Scientist: What is the target, and what is the site like?

Colleague: It is the sHSP domain of small heat shock protein 21 from Candida albicans. The site consists mostly of strands, with a short helical stretch and some loop residues.

Scientist: The target sequence is KYFVGFDDNVKTTEESDKYVVSYDQENLSPDEVNVDFDKQENELIITVTQETEKDGTKKSSTFHSNLKFEKPVNFDDISAEIGEQGVQVTLPKVHADHEKIVNIPIS

The starting design, a 64-residue minibinder, is DRRRRILRRNFIREANLLIYRISRILRKEFGFSEEEVREVGQILEGYAQRLWERIAEVYDALNQ

In silico complex, binder last:
Amino acid sequence: KYFVGFDDNVKTTEESDKYVVSYDQENLSPDEVNVDFDKQENELIITVTQETEKDGTKKSSTFHSNLKFEKPVNFDDISAEIGEQGVQVTLPKVHADHEKIVNIPIS
Amino acid sequence: DRRRRILRRNFIREANLLIYRISRILRKEFGFSEEEVREVGQILEGYAQRLWERIAEVYDALNQ
Repeated sequence: KYFVGFDDNVKTTEESDKYVVSYDQENLSPDEVNVDFDKQENELIITVTQETEKDGTKKSSTFHSNLKFEKPVNFDDISAEIGEQGVQVTLPKVHADHEKIVNIPIS
Repeated sequence: DRRRRILRRNFIREANLLIYRISRILRKEFGFSEEEVREVGQILEGYAQRLWERIAEVYDALNQ
């Protein structure tokens, strides 16, 4: 995460079958957020750009966060939701760690 | 203006992806440290912001 950090309100939780990434910022709209995933690097890219007005002058700020995961992510099933408290991205893993023994079929 | 917001969102996304790719090249192929990559990225973000401002001015002039 080389350009982490303009602002870091990002939290990551790893579960057995997925990663959950949260960016906490009130009053975000979908037009202010971009979520992209780099399949080759297994890396999530979050970009948030907000404009505010102060003393009659518009100001713009941009936050970037890039998060690389150790376990492969099933990129076809990534989802992102925006709510009152921010953005939440759910990244399912390719193989959940709940099956340690597999049946070998005999033909 | 919905079209203006879409333009801005698309520009910001493409700019950040470009900066991300440049940063990766600098780190992986040219051995830049994380601090050096961050410094270059901050410069690039400044240019991207100035470019957006010019794009927005042109858009606004064309759509007044």

What are we working from?

Colleague: Every structure and binding outcome here is a computer prediction, not a measurement. The binder has two helices and starts without a reliable placement on the target.

Scientist: Is E39R+Q49E predicted to improve on the start?

Colleague: No, it is about equally poor. Both changes alter charges on the second helix, but the binder still has no clear placement. The start remains the running best.

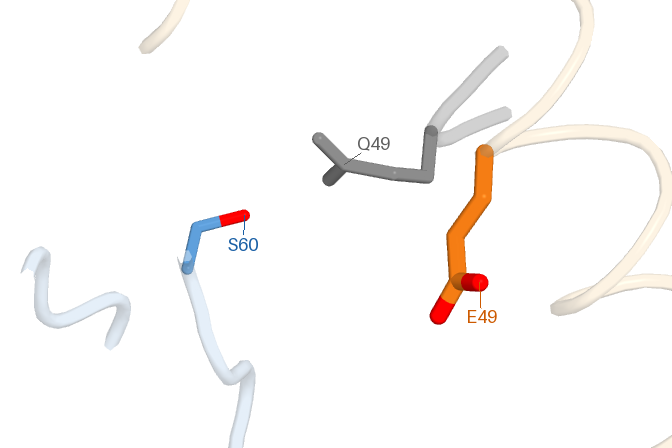
Q49E is shown near target Ser60, with the old side chain gray, the new one orange and the target blue. Only one of the repeated predictions is pictured each time, with dashes for its possible hydrogen bonds; only those that persist from model to model count as bonds in the text.

Scientist: Is I12H+N16F+Q49D an upgrade?

Colleague: Yes, a predicted upgrade, and this candidate becomes the running best. On the binder's first helix, His12 rests against target Thr49, and Phe16 against target Ile45 and His64. Binder Asp49 has no consistent partner in this model. An aromatic ring can cover more strand surface than asparagine, which may help seat the helix, though the three changes share the credit.

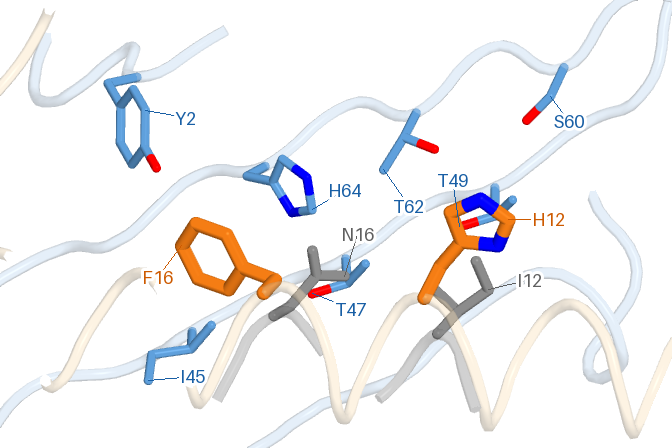
N16F and I12H are shown with target residues including Ile45, Thr49 and His64.

Scientist: Is H12F+Y20R+K28E likely to hurt the interaction?

Colleague: Yes, it is predicted to hurt slightly, and the placement becomes uncertain. In the running best, binder Tyr20 hydrogen-bonds to target Asp38 and Glu43 and lies against Ile45 and Asn66, while binder Lys28 forms a salt bridge with target Glu41. Arginine may fit poorly in the ring's place, and glutamate could repel Glu41. Neither effect is separable from replacing binder His12.

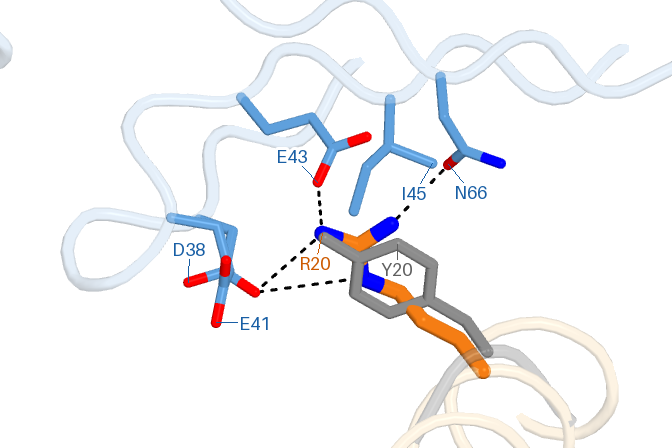
Y20R is shown with target Asp38, Glu41, Glu43, Ile45 and Asn66.

Scientist: How does N10T+R24H+K28Q stack up against the running best?

Colleague: Slightly behind in predicted binding, again without a dependable placement. Binder Asn10 only grazes target Asn34, but binder Arg24 forms salt bridges with target Asp38 and Glu41, the latter shared with binder Lys28. Histidine and glutamine largely remove the positive charge facing this acidic patch, a plausible cost.

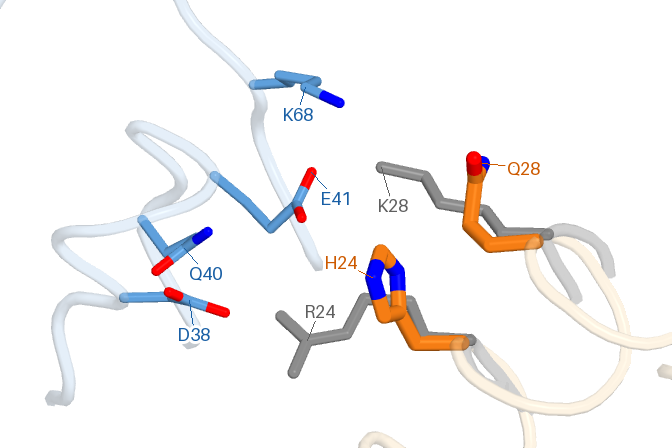
R24H and K28Q are shown with target Asp38, Gln40, Glu41 and Lys68.

Scientist: Would you label F30Y+E45V a gain, a loss or neutral?

Colleague: A predicted gain, and both changes carry forward. Binder Glu45 only brushes target His64, whereas Val45 sits against target Thr62, whose methyl group suits a small nonpolar neighbor. Neither ring at binder position 30 makes lasting contact. The binder also shifts: its Phe16 trades target Ile45 for Thr47, and its Arg9 gains a hydrogen bond to the backbone of target Val33. The benefit may come from that reseating.

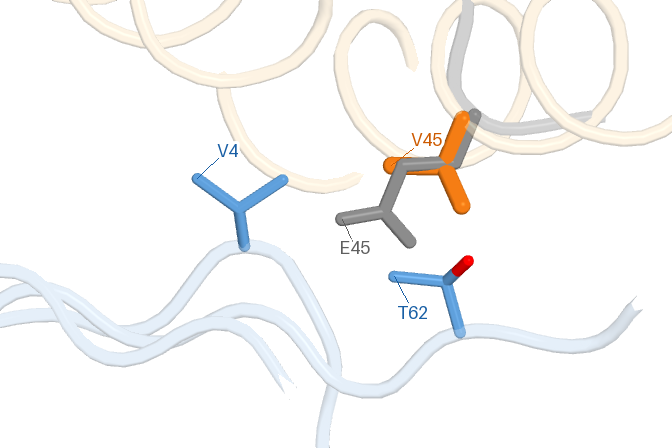
E45V is shown with target Val4 and Thr62, with the old binder overlaid on the new pose.

Scientist: Does E34D+G41Q+E53R improve on the running best?

Colleague: No, it is a predicted step backward. Binder Gln41 gains hydrogen bonds to the backbone of target Lys1 and Tyr2, while binder position 34 loses a faint touch on Tyr2. Binder Glu53 lies against target Lys59 and Ser60 and bonds to the Ser60 backbone; arginine keeps none of this, perhaps repelled by the lysine. Binder Asp49 also loses a hydrogen bond to Ser60. New contacts need not repay lost ones.

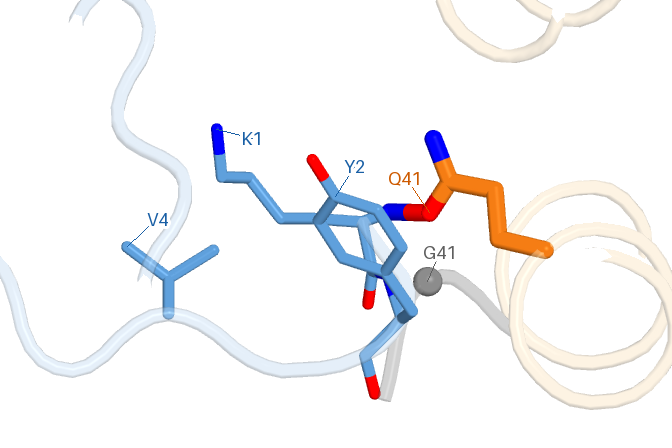
G41Q is shown with target Lys1, Tyr2 and Val4.

Scientist: Is F16D+S23W an upgrade?

Colleague: No, a large predicted downgrade, with no convincing placement. Binder Phe16 covers target Thr47, Thr62 and His64, whereas binder Ser23 has no regular partner. Swapping that ring for a short, charged group that is costly to bury is a plausible cause, though the bulky tryptophan may contribute.

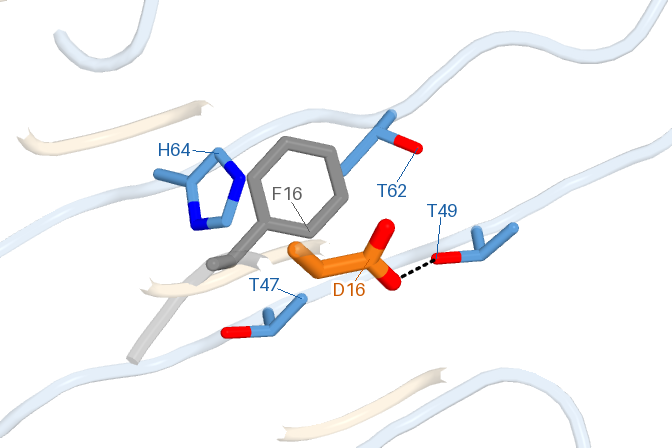
F16D is shown with target Thr47, Thr49, Thr62 and His64.

Scientist: Would R8H+W52N+E53Q hurt the interaction?

Colleague: Yes, it is expected to hurt badly. Target Glu51 loses both a salt bridge from binder Arg8 and a hydrogen bond from binder Trp52; the shorter replacements probably cannot reach it. Binder Gln53 merely skims target Lys59 and loses the backbone bond to target Ser60. The binder shifts, and its Arg2 and Ile6 meet target Asp31, apparently without compensating.

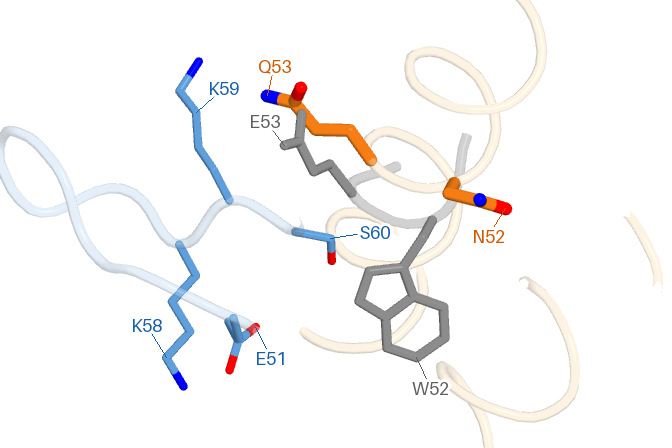
E53Q and W52N are shown with target Glu51, Lys58, Lys59 and Ser60.

Scientist: Where does H12F+G41E+D49Q stand against the running best?

Colleague: Behind it in predicted binding. Binder Asp49 hydrogen-bonds to target Ser60 and Thr62, including the Thr62 backbone, while glutamine hardly reaches either in the shifted complex. Binder Phe12 still meets target Thr49 but cannot make histidine's hydrogen bond to Ser60, and binder Glu41 finds no stable partner. This hydroxyl-rich strand seems to favor precisely placed polar groups.

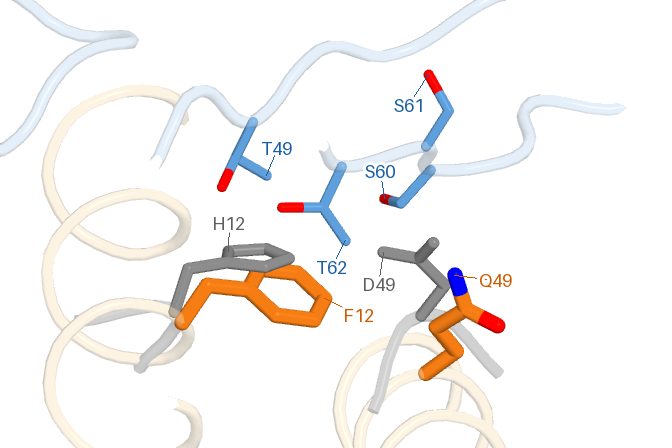
D49Q and H12F are shown with target Thr49, Ser60, Ser61 and Thr62.

Scientist: Is G41Q+V58I a gain, a loss or neutral?

Colleague: A predicted loss. Binder Gln41 only grazes target His64 and Asn66, and binder position 58 has no steady partner either way. Elsewhere, binder Val45 leaves target Thr62, and binder Asp60 loses its salt bridge to target Lys58. Added bulk may disturb the fit indirectly, but the contacts do not show how.

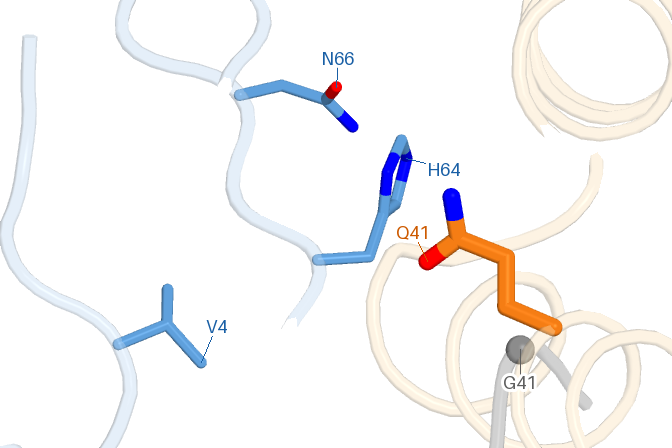
G41Q is shown with target Val4, His64 and Asn66.

Scientist: Is R9I+K28Y predicted to be an improvement?

Colleague: No, it is a large predicted step backward, and the binder no longer settles reliably. Binder Arg9, on the first helix, hydrogen-bonds to target Asn34 and to the backbone of target Pro30 and Val33, which an isoleucine side chain cannot do. Tyrosine at binder position 28 removes a like charge near target Lys68 but gives up the salt bridge to target Glu41. Either change could be responsible.

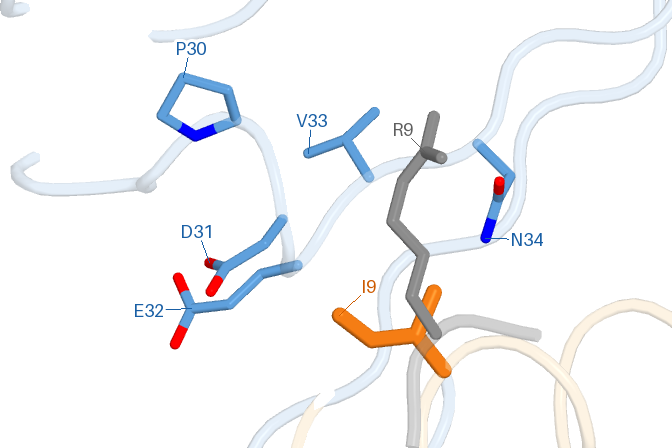
R9I is shown with target Pro30, Asp31, Glu32, Val33 and Asn34.

Scientist: Is R3L+E14R an upgrade?

Colleague: Yes, a predicted upgrade, and this candidate becomes the running best. Neither first-helix position holds a steady target contact before or after, and binder Val45 even loses its contact with target Thr62. The contacts do not explain this result.

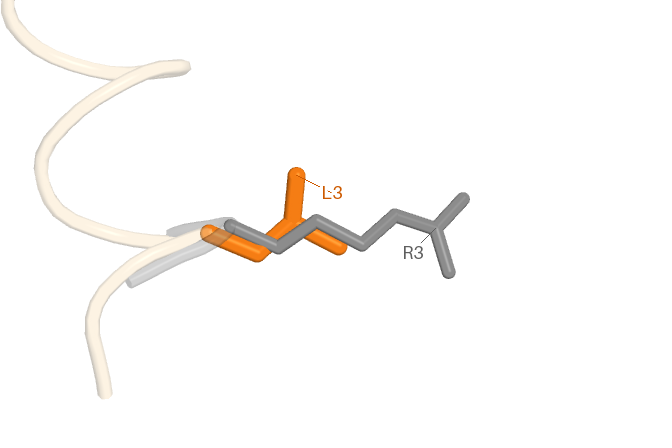
R3L is shown, with no target residue close enough to be drawn.

Scientist: Is R8L+G41Q+N63Q likely to hurt the interaction?

Colleague: Yes, it is predicted to hurt. Binder Leu8 lies against target Thr49 and Glu51 but lacks the charge for arginine's salt bridge to Glu51, which may be the cost. Binder position 41 loses a light touch on target Phe6, and position 63 has no lasting partner either way. Binder Arg2 and Arg5 gain salt bridges to target Asp31 and Glu32, respectively, while binder Arg9 loses its bond to the target Pro30 backbone and binder Phe16 leaves target Thr47.

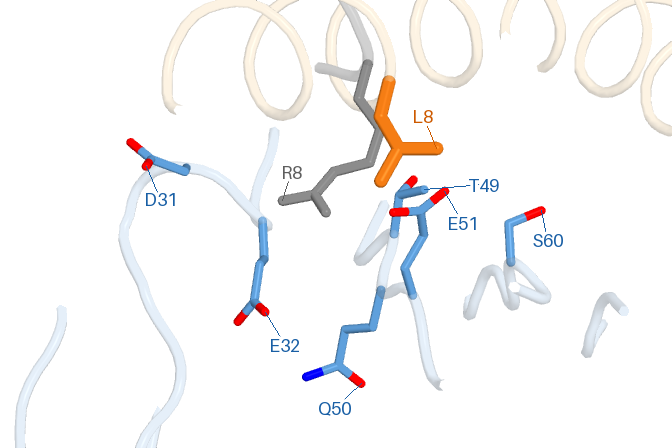
R8L is shown with target residues including Asp31, Glu32, Thr49 and Glu51.

Scientist: How does Y20M+D49T stack up against the running best?

Colleague: Far behind in predicted binding. Binder Met20 rests on target Ile45, His64 and Asn66, but has no hydroxyl to repeat tyrosine's hydrogen bonds to target Asp38 and Glu43. Binder Thr49 touches target Tyr2 and Ser60 without aspartate's hydrogen bonds to Ser60 and Thr62. Both changes keep some packing while shedding polar bonds, which suggests that packing alone is not enough here.

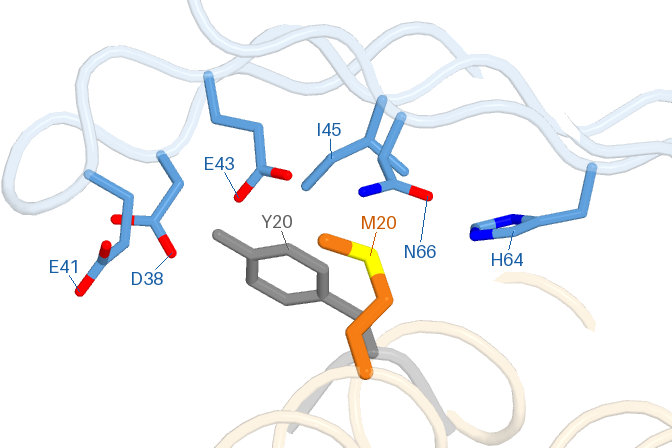
Y20M is shown with target Asp38, Glu41, Glu43, Ile45, His64 and Asn66.

Scientist: Which candidate is best overall?

Colleague: The one carrying R3L+I12H+E14R+N16F+F30Y+E45V+Q49D. It is predicted to bind far better than the start, with moderate confidence in its interface.

Its sequence is DRLRRILRRNFHRRAFLLIYRISRILRKEYGFSEEEVREVGQILVGYADRLWERIAEVYDALNQ

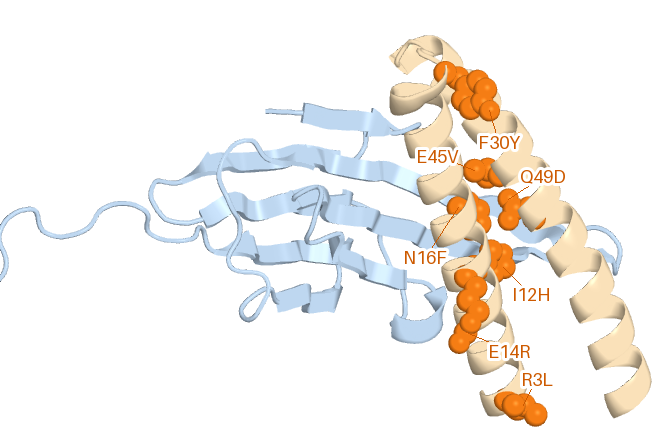
The whole final complex is shown with the target pale blue, the binder pale orange and the side chains that differ from the start as orange spheres.

Scientist: What does this target want from a binder?

Colleague: The predictions favor a first helix that offers long, positive side chains to the target's acids: binder Arg5 to Asp31, Arg4 and Arg8 to Glu51, Arg13 to Asp36, and Arg24 and Lys28 to Glu41. Binder Arg9 adds hydrogen bonds to the target backbone. Rings suit the middle of that helix, with binder Phe16 covering the strands and His12 and Tyr20 supplying hydrogen bonds as well as packing.

On the second helix, they favor acidic residues, binder Asp49, Glu53 and Asp60, along the target strand from Lys58 to Thr62, and binder Trp52 bonding to target Glu51. They argue against removing those charges, putting aspartate at binder position 16, or trading hydrogen bonds for mere packing. Every candidate that enlarges binder Gly41 also falls behind. Because the changes come in groups, each single-position preference remains an inference.